A minibinder against a bacterial copper metallochaperone

The starting design was a 69-residue minibinder set against a copper metallochaperone from Cardiobacterium, a bacterial analog of Cox17. All structures and binding effects described here were computed, not measured.

Target sequence, possibly one domain of the protein: MKKILILGALISSAAMAAGDVSVSNCLIQEVIPGKQMTGAFFDIENKGKEDVKLTGAAADKITSHVELHEMIHKDGKMEMSQIQEYNVPPGSVHHFKKGGYHVMLMDIEDKNFPKVGETYPLELKLSNGETLKCDAKTITVKEAIEHFKVEDGKAGGHDMKDGHDKKDEAKHEHKHG

Starting binder sequence: MSLEDYLRKKYGLELIELSSDEVPYDVYNLFSFAIIAIILFFEENKPEQEFKVTRNGKTYYFKLKRIEQ

Predicted structure:
Amino acid sequence: MKKILILGALISSAAMAAGDVSVSNCLIQEVIPGKQMTGAFFDIENKGKEDVKLTGAAADKITSHVELHEMIHKDGKMEMSQIQEYNVPPGSVHHFKKGGYHVMLMDIEDKNFPKVGETYPLELKLSNGETLKCDAKTITVKEAIEHFKVEDGKAGGHDMKDGHDKKDEAKHEHKHG
Amino acid sequence: MSLEDYLRKKYGLELIELSSDEVPYDVYNLFSFAIIAIILFFEENKPEQEFKVTRNGKTYYFKLKRIEQ
Repeated sequence: MKKILILGALISSAAMAAGDVSVSNCLIQEVIPGKQMTGAFFDIENKGKEDVKLTGAAADKITSHVELHEMIHKDGKMEMSQIQEYNVPPGSVHHFKKGGYHVMLMDIEDKNFPKVGETYPLELKLSNGETLKCDAKTITVKEAIEHFKVEDGKAGGHDMKDGHDKKDEAKHEHKHG
Repeated sequence: MSLEDYLRKKYGLELIELSSDEVPYDVYNLFSFAIIAIILFFEENKPEQEFKVTRNGKTYYFKLKRIEQ
């Protein structure tokens, strides 16, 4: 059995399992006035059978200084720090969102600030040599808060720190009164 | 508009504590980016929240406090 012949002809389906990583729901938060950096968020899914690592990212229309970061809650404190890579196991979906893992866009010159409502190319570099691409929509800080609350708020119905969800009323009328 | 003014006017928060003599500009910007996460967590259950940024082997400490009234 000659390996060369078979590998070249029909085995694309088997090789695809290692390269089945995709990105979606790409967002960039607007830069807060007086600052020179912001974050990018996305969902990354590995439908393949092999581990793949996210090793870097690029947003060349905005900045050349891009880092991967995590924000963790440890011992009642929140801490932000840089990471070098992020593992995406087979069959998993990972959400890069505020308060967790995210991409930092740093040293942004004023002329290159992303504009709310516009989209910008985002590239994600994988350990398997592939580059994922998406168009990231620029949103306001307020939209980012609402976006992440909606994704997390439904699940928040079970970790009920205040014990009830009576807060679904439009407005609190009073605390005391 | 400064970060302190933004926090006070937009979210009713006061920046109370900074950890070192002079916080590098990139660390200060990382803290300002984290504002959304701080606000989301802060609005749920605490009158104040500590936050730290570790960069280049050094840790910088910040505290936000809810302004009364």

The binder met the target with its second helix and second strand. On the helix, Leu30 lay against target Met37, His69, Met80 and Met104, Phe33 sat among target residues including Phe41 and His102, and Ile36 and Leu40 reached a target helix. On the strand, Lys52 and Thr54 paired their backbones with target Met78 and Met80, while Glu50, Lys52 and Arg55 formed salt bridges with target Lys77, Glu79 and Glu67, respectively.

1. The mutations p.Leu30Tyr and p.Arg55Ser were together predicted to be damaging relative to the starting design. The variant could not be placed reliably, so its contacts were unknown. Tyrosine may have crowded the methionine-rich patch around binder Leu30, and serine could not replace arginine's salt bridge to target Glu67.

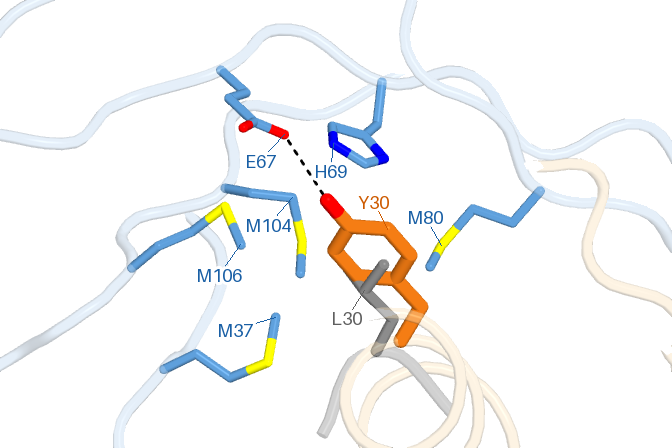
The p.Leu30Tyr site, with the old side chain gray, the new one orange, and target residues including Met37, His69, Met80 and Met104 blue. The close-ups each come from a single predicted structure, whose polar contacts are dashed; the text goes by what most predictions agree on, which may be fewer bonds.

2. Pairing p.Ser32Gln with p.Ala37Leu was predicted to be tolerated, without benefit, and the starting design stayed. On the binder's second helix, Gln32 added a hydrogen bond to target Lys35, and Leu37 traded target Met71 for Phe41 and Lys98. Binder Tyr28 and Asn29 lost their packing against target Lys35, so gains and losses may have cancelled.

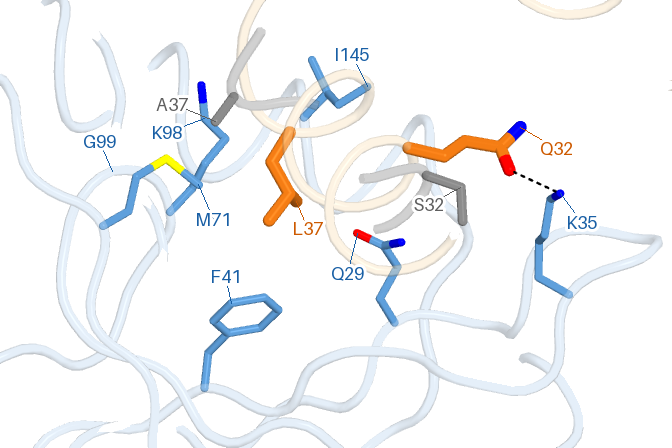
The p.Ser32Gln and p.Ala37Leu sites, with target Lys35, Phe41, Met71 and Lys98.

3. For p.Phe31Arg with p.Glu43Asp, the predicted effect was damaging. Neither the helical Phe31 nor the loop residue Glu43 of the binder had touched the target consistently, and the variant had no dependable placement. The contacts left this result unexplained.

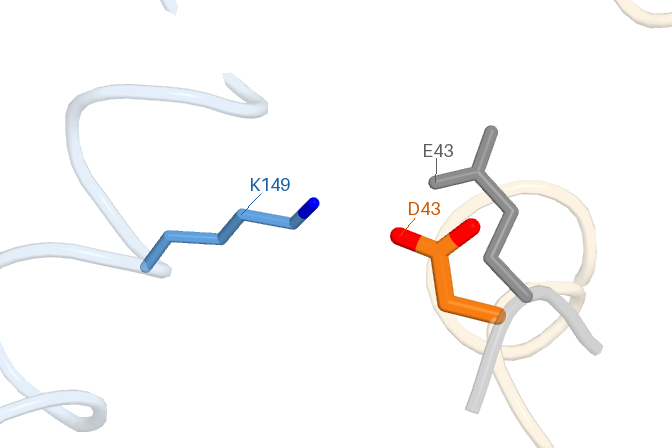
The p.Glu43Asp site and target Lys149, with the variant overlaid on the earlier design's pose.

4. Made alone, p.Ala37Ser was predicted to be advantageous and gave the best design so far. Serine kept alanine's contact with target Met71 and added a hydrogen bond to the backbone of target Gly99. A small polar side chain apparently suited this helix position, supplying a hydroxyl that alanine and leucine both lacked.

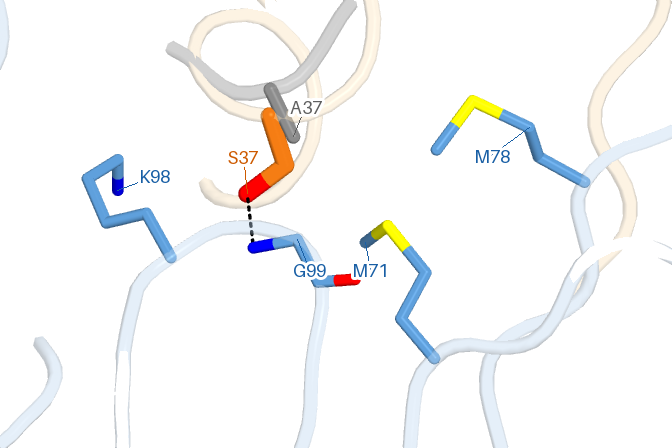
The p.Ala37Ser site, with target Met71, Met78, Lys98 and Gly99.

5. The helix mutations p.Asp26Leu and p.Tyr28Val were predicted to be tolerated, but neutral, and were not kept. Binder Leu26 settled against target Met37 and Met106, where aspartate had only grazed Met37, and position 28 still just brushed target Lys35. Binder Ser37 lost its hydrogen bond to target Gly99, perhaps offsetting the new hydrophobic contact.

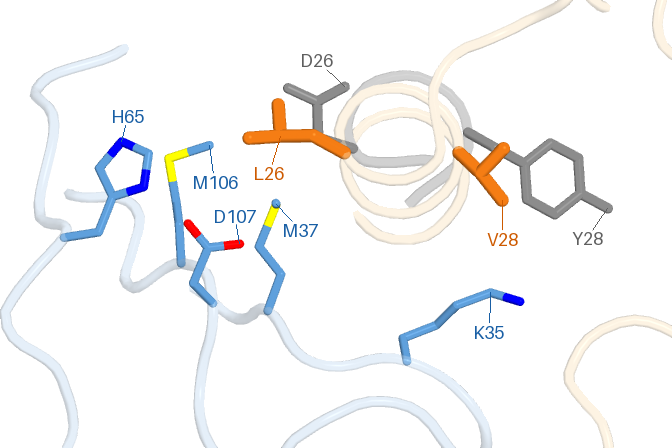
The p.Asp26Leu and p.Tyr28Val sites, with target Lys35, Met37 and Met106.

6. This step combined p.Tyr6Met with p.Phe51Trp and was predicted to be damaging. Position 6, on the binder's first helix, had no steady target contact before or after. On its second strand, Trp51 kept target Met71 and Met78 but lost Met80, and the binder shifted. The larger ring may have fitted poorly, though either mutation could have been responsible.

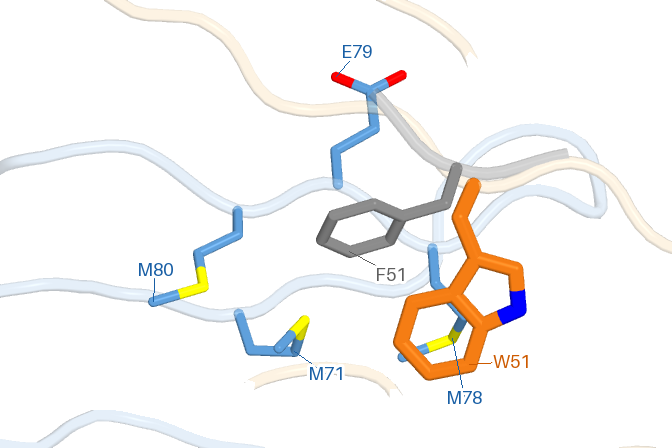
The p.Phe51Trp site, with target Met71, Met78, Glu79 and Met80.

7. Together, p.Ile35Ala and p.Glu50Ala were predicted to be advantageous, and both were carried forward. Binder position 35 made no lasting target contact in either form, while Ala50 gave up a salt bridge to target Lys77 and a backbone hydrogen bond to target Met78. Those losses did not explain the gain. Elsewhere, however, binder Leu3 reached target Lys35 and binder Tyr6 reached target Pro33 and Val141, suggesting that the benefit came from engaging the first helix.

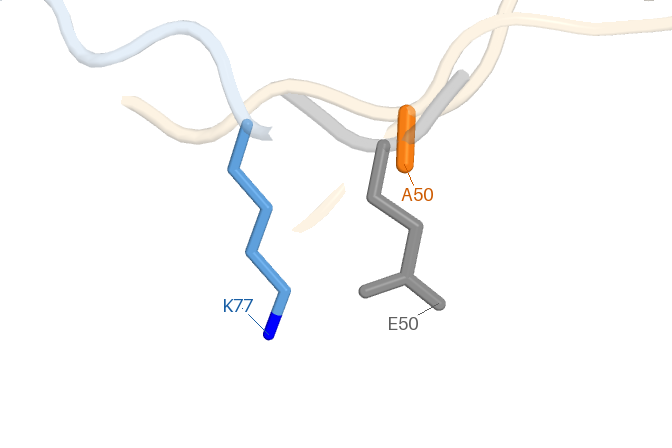
The p.Glu50Ala site, with target Lys77.

8. Introducing p.Leu30Phe and p.Phe51Asn was predicted to be damaging. Binder Phe30 added target Met37 and Met104 to leucine's contacts, and binder Asn51 stayed against target Met78 and hydrogen-bonded to its backbone. Added contacts thus did not ensure a better design. A rigid ring at 30 may have fitted awkwardly, or a polar amide at 51 may have been a poor partner for methionine.

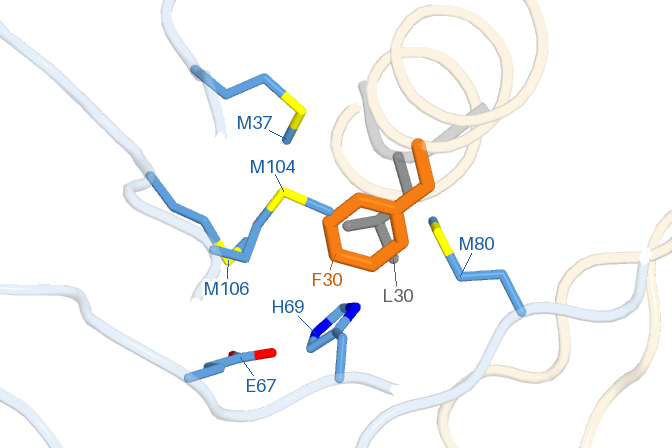
The p.Leu30Phe site, with target Met37, His69, Met80, Met104 and Met106.

9. The pair p.Leu30Met and p.Ile36Leu was predicted to be advantageous and entered the best design so far. Binder Met30 kept target His69 and Met80 and exchanged Met106 for Ser81. Binder Leu36 held target Ile32 and Val141 but released Ile145. Flexible, nonpolar methionine may have followed the target's sheet better than the rings tried there, but its contribution could not be separated from that of Leu36.

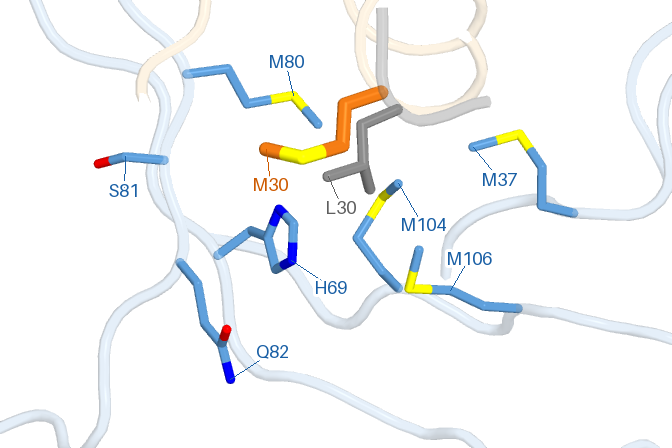
The p.Leu30Met site, with target His69, Met80, Ser81 and Met106.

10. With p.Leu40Phe and p.Tyr61Trp, the prediction was a damaging change. Binder Phe40 retained target Lys98, Ile145 and Lys149 but lost Phe148, while Trp61, on the binder's third strand, newly touched target Lys77. The binder's N-terminal region also lost contacts with target Pro33 and Gly34. Added bulk may have disturbed the fit some distance from the mutations.

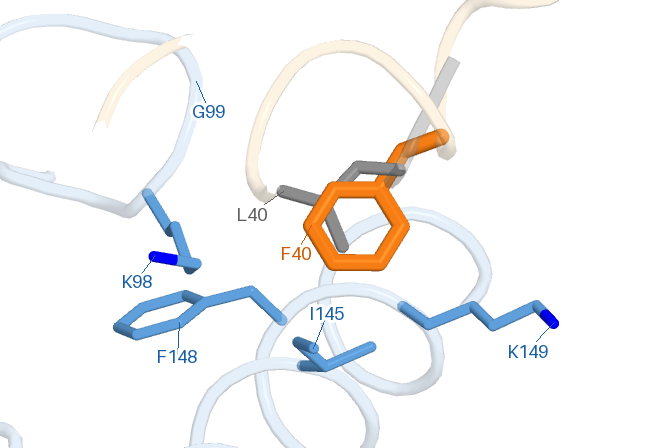
The p.Leu40Phe site, with target Lys98, Ile145, Phe148 and Lys149.

11. The combination of p.Tyr11Trp and p.Ala34Lys was predicted to be severely damaging. Binder Tyr11 had rested on target Ile145, and binder Ala34 on target Met80, but no trustworthy arrangement emerged for the variant. A long, charged lysine plausibly could not occupy alanine's small hydrophobic space, although the larger ring at 11 may also have interfered.

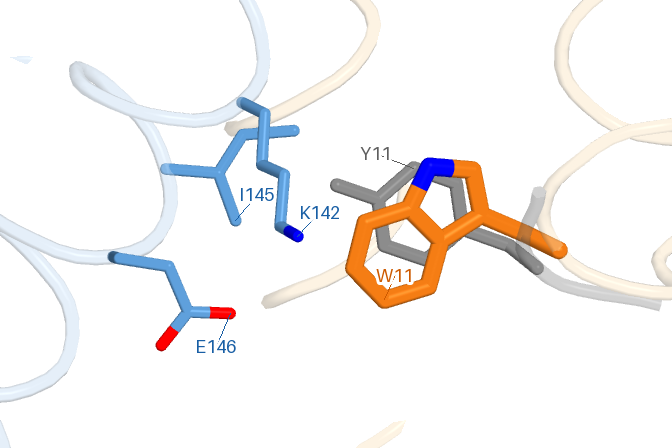
The p.Tyr11Trp site and target Lys142, Ile145 and Glu146, with the variant overlaid on the earlier design's pose.

12. Making p.Tyr6Leu alongside p.Arg55Ile was predicted to be strongly damaging. Binder Leu6 only skimmed target Pro33, where tyrosine had packed against both Pro33 and Val141. Binder Ile55 lost arginine's salt bridge to target Glu67 and its hydrogen bond to target Gln82. The binder shifted, probably because separate supports, one aromatic and one charged, were removed at once.

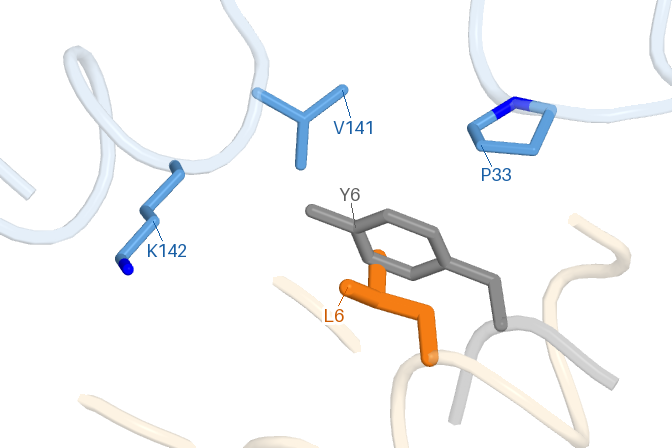
The p.Tyr6Leu site, with target Pro33, Val141 and Lys142.

13. On its own, p.Asp26Met was predicted to be tolerated, with no real change, and was left behind. Methionine reached target Met106 where aspartate had made no steady contact, but the binder's N-terminal region lost contacts with target Pro33 and Gly34. As with leucine here in step 5, new hydrophobic packing seemed to be balanced by losses elsewhere.

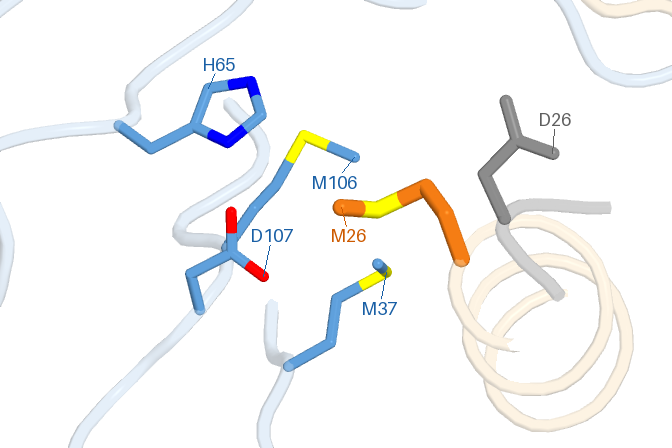
The p.Asp26Met site, with target Met37, His65, Met106 and Asp107.

14. The mutations p.Met30Gln and p.Lys52Gln were predicted to be highly damaging. Binder Gln52 preserved the backbone pairing with target Met78 and Met80 but lost lysine's salt bridges to target Asp75 and Glu79. Binder Gln30 placed a polar amide among target Met37, His69, Met80 and Met106. Lost charge pairing, the cost of burying that amide, or both could account for the result.

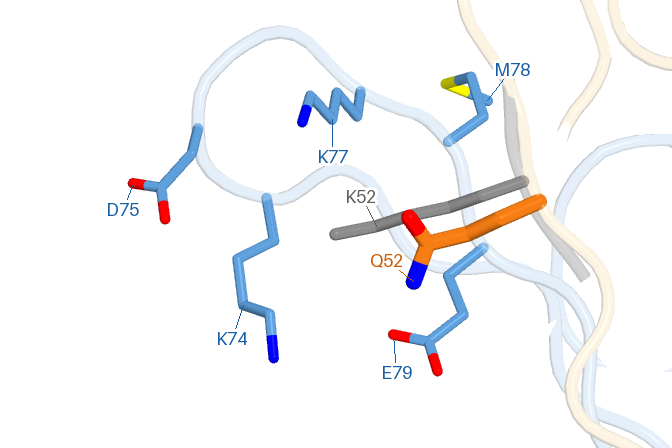
The p.Lys52Gln site, with target Asp75, Lys77, Met78 and Glu79.

15. When p.Tyr6Phe accompanied p.Leu36Tyr, the effect was predicted to be damaging. Binder Phe6 left target Pro33 and Val141 for Ile145, while binder Tyr36 kept leucine's partners, target Ile32 and Val141. The binder moved, as it had whenever Tyr6 was replaced. This hinted that the tyrosine helped set its orientation, though those replacements never came alone and bulk at 36 could also have mattered.

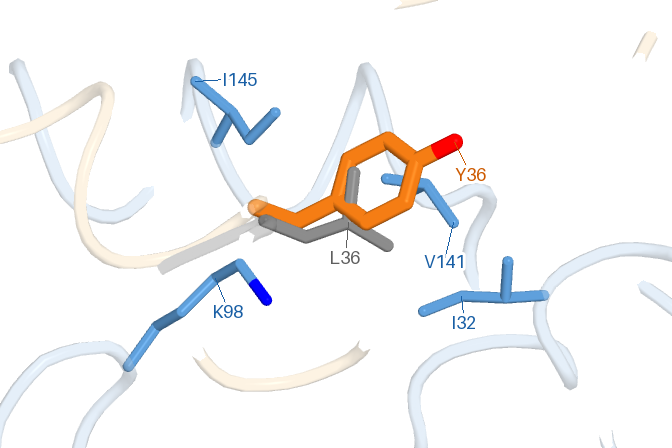
The p.Leu36Tyr site, with target Ile32, Lys98, Val141 and Ile145.

16. Combining p.Leu3Phe with p.Leu40Ile was predicted to be advantageous, and both were kept. Binder Phe3 lost a backbone hydrogen bond to target Pro33 but retained Lys35 and added Ile32, a natural partner for a nonpolar ring. Binder Ile40 kept all of leucine's partners, including target Phe148, and its neighbor Phe41 gained target His73 and Asp152. Better packing at either site may have produced the gain.

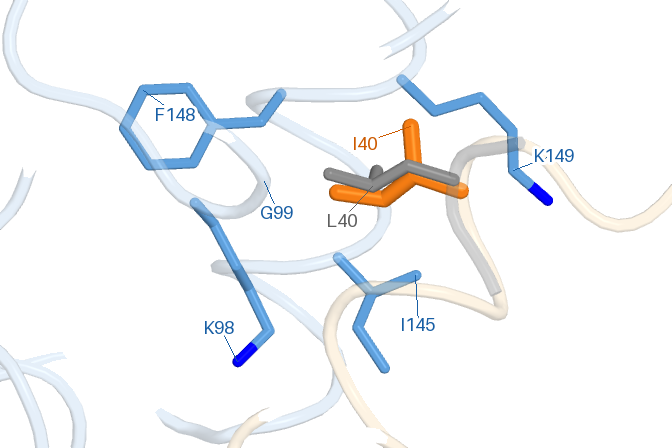
The p.Leu40Ile site, with target Lys98, Ile145, Phe148 and Lys149.

The best design overall came from step 16 and carried p.Leu3Phe, p.Leu30Met, p.Ile35Ala, p.Ile36Leu, p.Ala37Ser, p.Leu40Ile and p.Glu50Ala. It was predicted to be far better than the starting design, and its interface was modelled with confidence.

Final binder sequence: MSFEDYLRKKYGLELIELSSDEVPYDVYNMFSFAALSIIIFFEENKPEQAFKVTRNGKTYYFKLKRIEQ

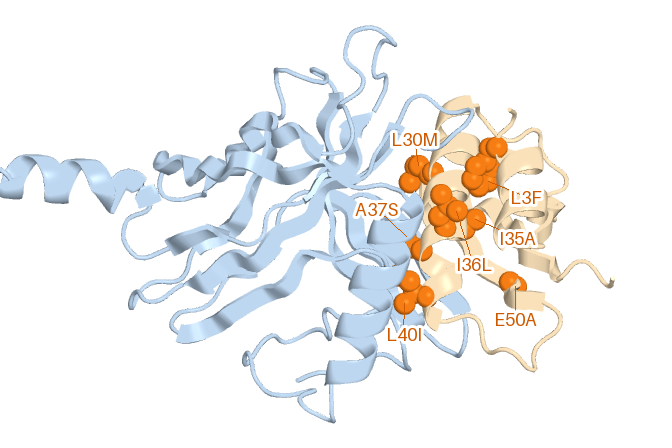
The whole final complex, with the target pale blue, the binder pale orange, and side chains that differ from the start as orange spheres.

The predictions favored a largely hydrophobic binder helix laid across the target's methionine-rich sheet. Binder Phe33, never mutated, sat at its center, with flexible, nonpolar methionine at 30, small alanine at 34, and aliphatic side chains at 36 and 40 facing the target helix. Serine at 37 was the only improvement shown by a mutation made alone. Along the binder strand, the favored arrangement was backbone pairing through 52 and 54, phenylalanine at 51 against target Met78, and positive charges at 52 and 55 facing target Glu79 and Glu67. The salt bridge from binder position 50 was dispensable. On the binder's first helix, Phe3 and Tyr6 covered the target loop from Ile32 to Lys35.

Extra hydrophobic contact at binder position 26 brought no predicted benefit. With the caution that the evidence came from paired mutations, the predictions argued against aromatic or polar side chains at binder position 30, lysine at 34, aromatic rings at 36 or 40, replacing Tyr6 or Phe51, and removing the positive charge at 52 or 55.